Client: A tryptophan sits among the strands at this site on an AraC-type arabinose-binding/dimerisation domain-containing protein, and my binder is a nanobody facing it.

The target sequence is: MRWDELRGSREDRPTLMIKKLIRFLGCVVQIHKFAAADREGCFHTHPAWALRVVLWGGYVEETGCGRWRVWFPGRIGIVRPSYEHRIAGLMNGKSSWSLWVRGPKVAPIKLRGY

The starting nanobody is: DVQLVESGGGLVQPGGSLRLSCAYSGSTSNILLMDWYRQAPGKERELVAGILFKQSPSADSTNYADSVKGRFTISRDSAKNTVYLQMNSLKPEDTAVYYCNALVFGGFRPYAYWGQGTQVTVSS

A model of the two together, with the target as the first chain:
């Protein structure tokens, strides 16, 4: 599989791999592979509203205010652009796969601690 | 299944210290994180502290409720299958039943397991 974007808070490998599947009216349906946890204290926001659906694996996110939220297969959620988080851990140390439906870009991505 | 047994509760004077233990057993290889919760009479159960298990215990992440930061420390000893809550500078408002919770992820969805609780009473 060819990846369209590789992103990361780590120097040694990508933490997120993105494949774009469908583009319609500024919205993009994507596959996200989380391959590693973000470094401690490295948070980001999002450029758009998005819907996330965990397909396989799972992860623990840390919100900008320090709370943990657990994402597992079948969990669905909406992400607003101002939502600040990082991937704090991957379940069983294994990659987590999500469907990501990104809306039109409306905000810059903000990075903290990178 | 995972079984949790709390211990270490008791009566202590304000300013004193206690260490709670939570021994976990059973199918423990899939524990994702463990938390301490507490419930005072007439109040809802609240998160006190959590520990997110990493492949090495030295890499574990921890979090704390604001009301206990700087006074309480969560830790684990993986060789003893035990999570600890060190409680220092105890106050009467810390009086509660303290519960250990384990979130286990073995394949498809997480499952939570609870201990029976241990009473902590802070009083003169």
């Amino acid at each position: 599989m060819r990846w369209d974007e590789l992103r990361g808070s780590r120097e040694d490998r990508p933490t997120l791999m993105i494949k774009k599947l469908i583009r319609f009216l500024g919205c993009v349906v994507q596959i996200h592979k989380f391959a590693a946890a973000d470094r401690e204290g490295c948070f980001h926001t999002h450029p758009a509203w998005a819907l996330r659906v965990v397909l396989w694996g799972g992860y623990v996110e840390e919100t900008g205010c320090g709370r943990w939220r657990v994402w597992f297969p079948g969990r669905i959620g909406i992400v607003r652009p101002s939502y600040e988080h990082r991937i704090a851990g991957l379940m069983n140390g294994k990659s987590s796969w999500s469907l990501w439906v990104r809306g039109p870009k409306v905000a810059p991505i903000k990075l903290r601690g990178y | 299944d995972v079984q949790l047994v709390e211990s270490g509760g008791g009566l202590v004077q304000p300013g004193g210290s206690l260490r709670l233990s939570c021994a976990y057993s059973g199918s423990t290889s899939n524990i994702l994180l463990m938390d301490w919760y507490r419930q005072a009479p007439g109040k809802e159960r609240e998160l006190v502290a959590g520990i997110l298990f990493k492949q090495s215990p030295s890499a574990d992440s921890t979090n704390y409720a604001d009301s206990v930061k700087g006074r309480f420390t969560i830790s684990r000893d993986s060789a003893k299958n035990t999570v600890y809550l060190q409680m220092n500078s105890l106050k009467p408002e810390d009086t509660a039943v303290y519960y250990c919770n384990a979130l286990v992820f073995g394949g498809f969805r997480p499952y939570a397991y609870w201990g029976q609780g241990t009473q902590v009473t802070v009083s003169s």

Consultant: That is target W68, flanked by V60 and V70, with F72 and M91 in nearby loops. Numbering runs sequentially along each chain, without an antibody scheme. All structures and binding effects here are computed, and none is measured.

Client: Binder P110, in CDR3, rests against target F72. Is P110->S good or bad for binding?

Consultant: Bad, by prediction. Serine only grazes F72, and binder R109 loses that ring too. New hydrogen bonds to target W68 and R86 apparently cannot compensate.

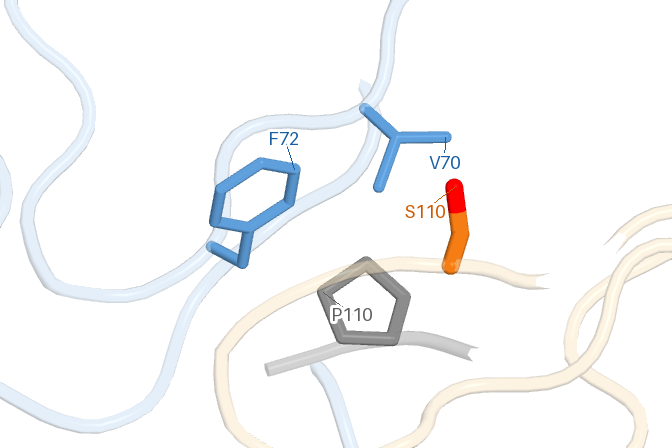
P110->S beside target V70 and F72, with the old side chain gray, the new one orange and target residues blue. In every panel, a dashed line is a polar contact in that particular model; some don't hold up in repeat predictions, and the text doesn't count them.

Client: Binder F105, also in CDR3, contacts target M91. Is F105->Y likely to hurt the interaction?

Consultant: No, it is predicted to help, and this becomes the best design so far. Tyrosine keeps M91 and adds target F72 and P73, while binder P110 gains target V70. That broader coverage probably outweighs binder L32 losing target V60.

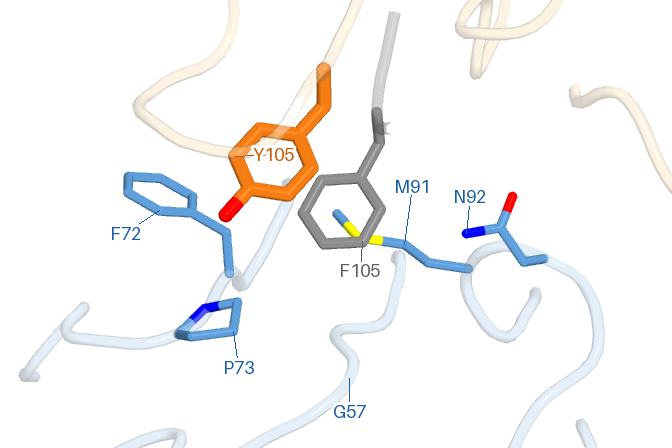
F105->Y with target F72, P73 and M91.

Client: Keeping Y105, take binder L52 in CDR2, which lies against target V60, W68 and A88. Tighter or looser binding after L52->Y?

Consultant: Looser, as modelled. Tyrosine retains those partners and adds target G89, so the contacts don't explain the drop. Its ring may fit this space awkwardly.

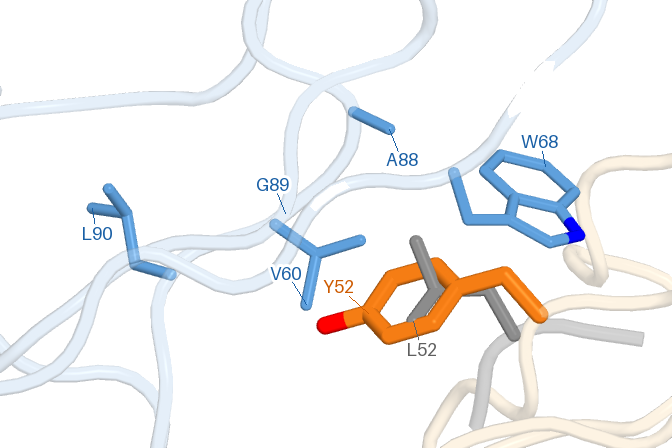
L52->Y among target V60, W68, A88 and G89.

Client: Its CDR2 neighbor I51 only brushes target W68. Any binding benefit from I51->L?

Consultant: No predicted benefit, and no harm. Leucine is equally peripheral to W68, which may be why the swap matters little. I51 stays.

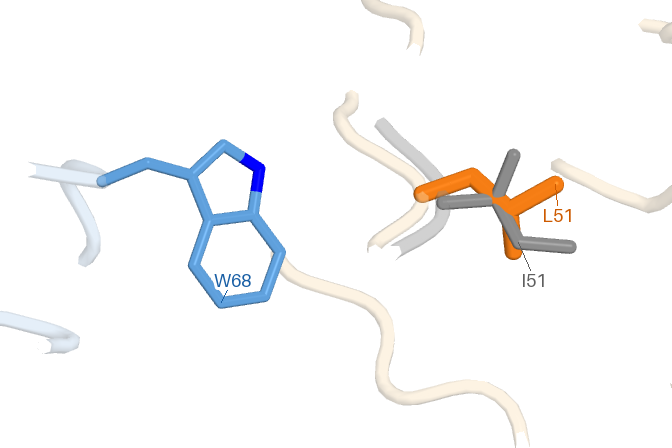
I51->L near target W68.

Client: Binder G50, in CDR2, also has little contact with target W68. Tell me what G50->A does to affinity.

Consultant: It lowers predicted affinity sharply. Alanine now presses on W68, and nearby contacts shift, with binder P110 losing target V70. Even a methyl group may be enough to displace the nanobody.

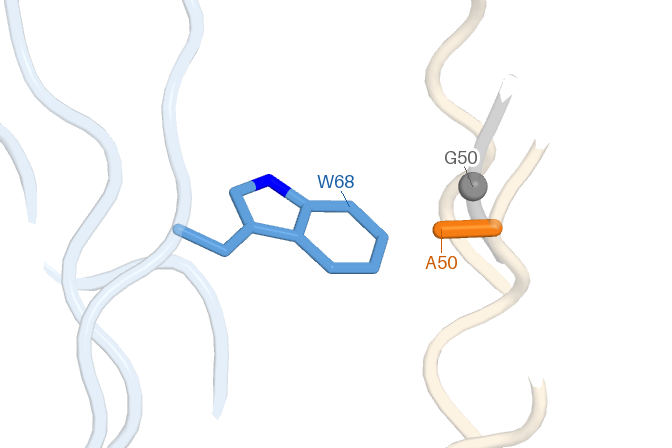
G50->A beside target W68.

Client: Binder L32, in CDR1, touches target V70 and M91. Where does the L32->E mutant stand against the best design so far?

Consultant: Far behind in predicted binding. Glutamate keeps M91 and hydrogen-bonds to the target's N92 backbone, but both it and binder P110 lose V70. Placing a charge against this greasy patch is probably costly.

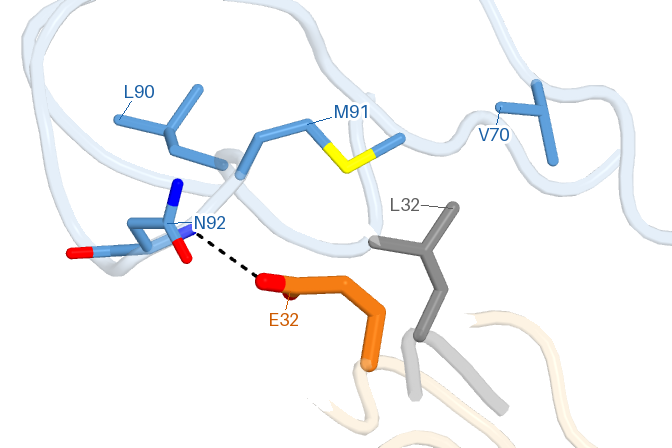
L32->E with target V70, M91 and N92.

Client: Binder P110 currently meets target V70 and F72. Good or bad for binding: P110->L?

Consultant: Bad, the predictions say. Leucine touches the same residues, so greasy contact alone seems insufficient. Proline's rigid ring may help shape CDR3.

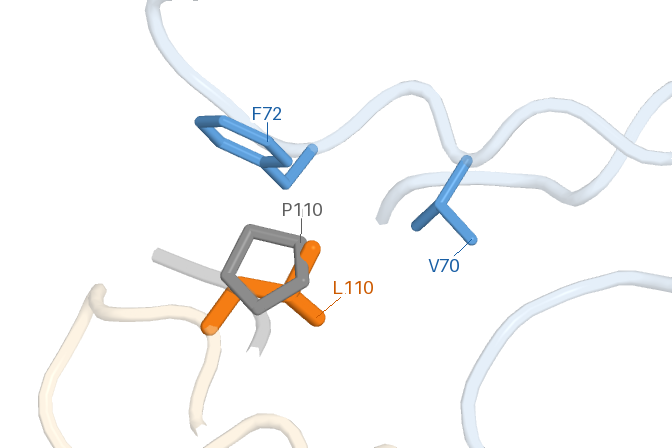
P110->L beside target V70 and F72.

Client: Is L52->G likely to hurt, given that this binder leucine contacts target V60, W68 and A88?

Consultant: Yes, the predicted harm is large, and no reliable bound arrangement emerges. Removing the side chain presumably leaves a hole over that nonpolar surface.

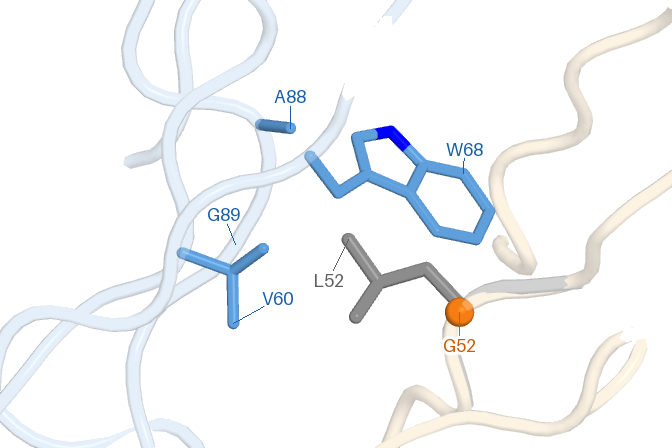
L52->G overlaid on the earlier design's pose, with target V60, W68 and A88.

Client: Binder Q55, in CDR2, hydrogen-bonds to the backbone of target N92. Tighter or looser after Q55->N?

Consultant: Neither, really, in the predictions. The shorter asparagine makes no lasting target contact, suggesting that the hydrogen bond contributes little. Q55 is retained.

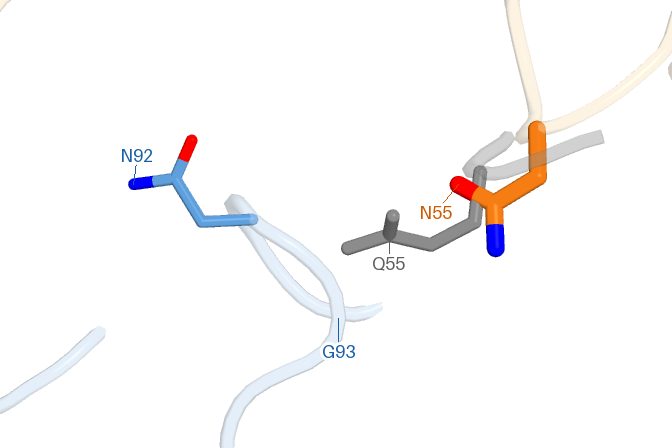
Q55->N near target N92 and G93.

Client: Binder D35, in CDR1, skims target W68. Any benefit from D35->N?

Consultant: None, it is a predicted liability. Asparagine still skims W68, while binder L32 gains target V60 and binder P110 loses target V70. Aspartate may better suit the tryptophan's ring NH, though these contacts don't settle it.

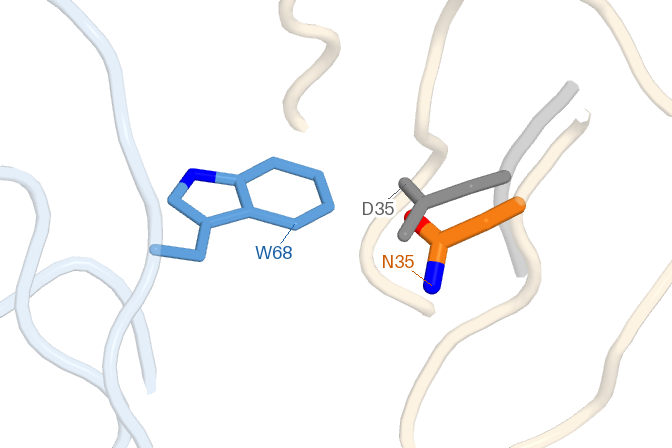
D35->N beside target W68.

Client: Back to binder G50, at the fringe of target W68. What does G50->Y do to affinity?

Consultant: It lowers expected affinity greatly, and the mutant cannot be placed on the target with confidence. As with alanine, the likely trouble is lack of room.

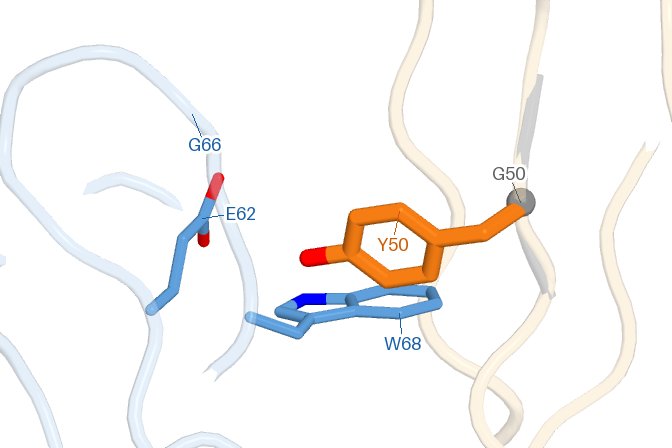
G50->Y overlaid on the earlier design's pose, with target E62, G66 and W68.

Client: P110->A replaces the binder proline lying on target V70 and F72. Where does that mutant stand?

Consultant: Behind the best design so far, as computed. Alanine has no stable hold on the target. Together with serine and leucine, it suggests that proline's particular shape matters.

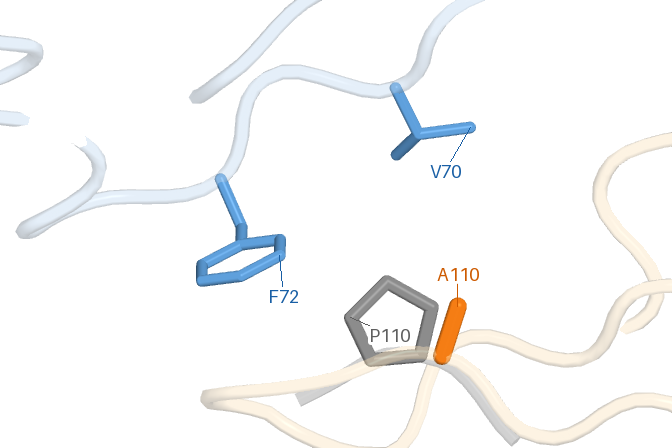
P110->A near target V70 and F72.

Client: Binder R109, in CDR3, leans on target F72. Is R109->T good or bad?

Consultant: Bad for predicted binding. Threonine still reaches F72, but binder P110 slips off target V70. A side chain branched near the backbone may alter how the loop sits.

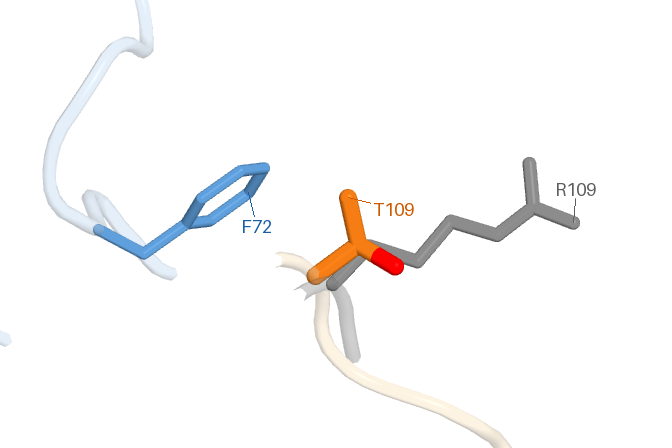
R109->T beside target F72.

Client: Would Q55->R hurt, replacing the binder glutamine that bonds to the target's N92 backbone?

Consultant: No, it is expected to help, and R55 joins Y105 in the best design so far. Arginine has no persistent target contact, so the gain is unexplained. Longer-range electrostatic attraction is one possibility.

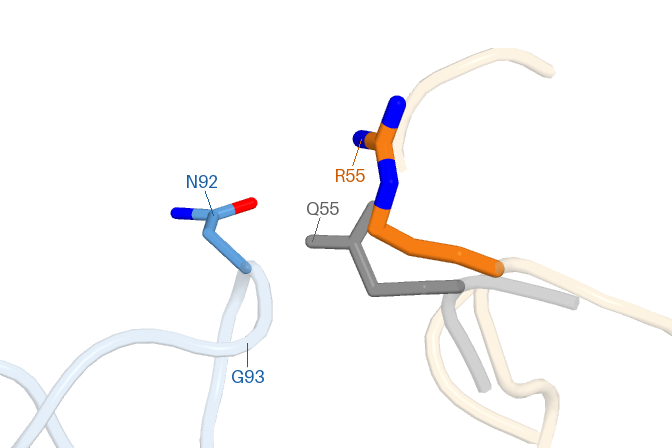
Q55->R near target N92 and G93.

Client: In that design, binder L52 still covers target V60, W68 and A88. Tighter or looser after L52->I?

Consultant: Much looser, by prediction. Isoleucine keeps the same partners, although binder S61 loses its hydrogen bond to target E40. Given the tyrosine and glycine results, the site probably depends on leucine's exact shape.

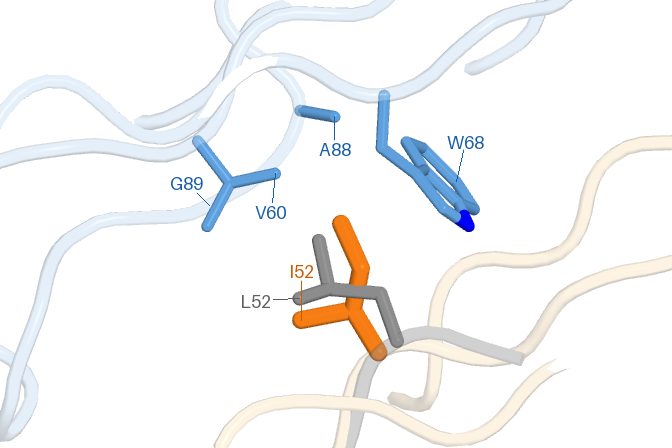
L52->I among target V60, W68 and A88.

Client: Binder L33, in CDR1, sits against target W68. Any benefit from L33->Y?

Consultant: Yes, a predicted benefit, and the mutation is carried forward. Tyrosine keeps W68 and extends to target V60 and V70. Its broad ring likely covers this hydrophobic face more completely.

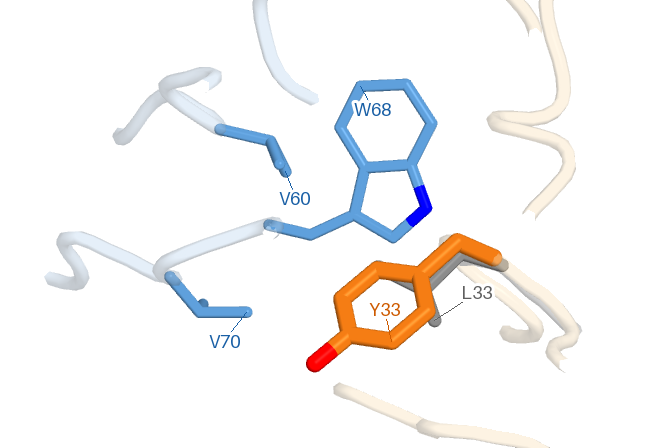
L33->Y with target V60, W68 and V70.

Client: With binder Y33 spanning target V60, W68 and V70, tell me what Y33->F does to affinity.

Consultant: It leaves modelled affinity about the same. Phenylalanine makes the same contacts, suggesting that the ring does the work and the hydroxyl is dispensable. Y33 stays.

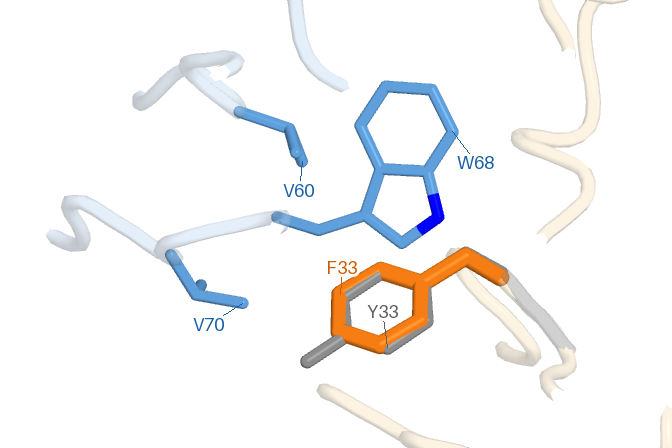
Y33->F with target V60, W68 and V70.

Client: Which design comes out best overall?

Consultant: The one carrying L33->Y + Q55->R + F105->Y. Its predicted binding is far better than the starting nanobody's, and its interface is modelled with confidence.

Its sequence is: DVQLVESGGGLVQPGGSLRLSCAYSGSTSNILYMDWYRQAPGKERELVAGILFKRSPSADSTNYADSVKGRFTISRDSAKNTVYLQMNSLKPEDTAVYYCNALVYGGFRPYAYWGQGTQVTVSS

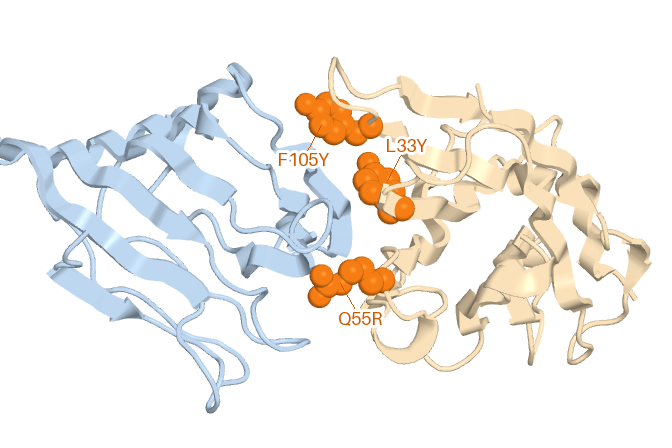
The whole final complex, with the target pale blue, the binder pale orange and the side chains changed from the start as orange spheres.

Client: So what does this target want from a binder?

Consultant: The predictions favor closely fitted nonpolar cover over target V60, W68 and V70. On the binder, that means an aromatic ring at 33, leucine at 52 and glycine at 50, apparently to leave room. Binder L32 bridges target V70 and M91, tyrosine at 105 spans target F72, P73 and M91, and proline at 110 also meets F72. Arginine is favored at 55, for unclear reasons.

Hydrogen bonds surround that patch in the final model: binder D35 to target W68, binder S61 to target E40 and R86, and binder K54 and N63 to the target backbone at A88 and G66, respectively. Of these, only D35 is mutated here, and aspartate is preferred over asparagine.

The predictions argue against adding a side chain at binder position 50, putting a negative charge at 32, using threonine at 109, or replacing L52 or P110. Keeping or adding contacts is no guarantee, since even an isomer of leucine at 52 is predicted to bind far more weakly.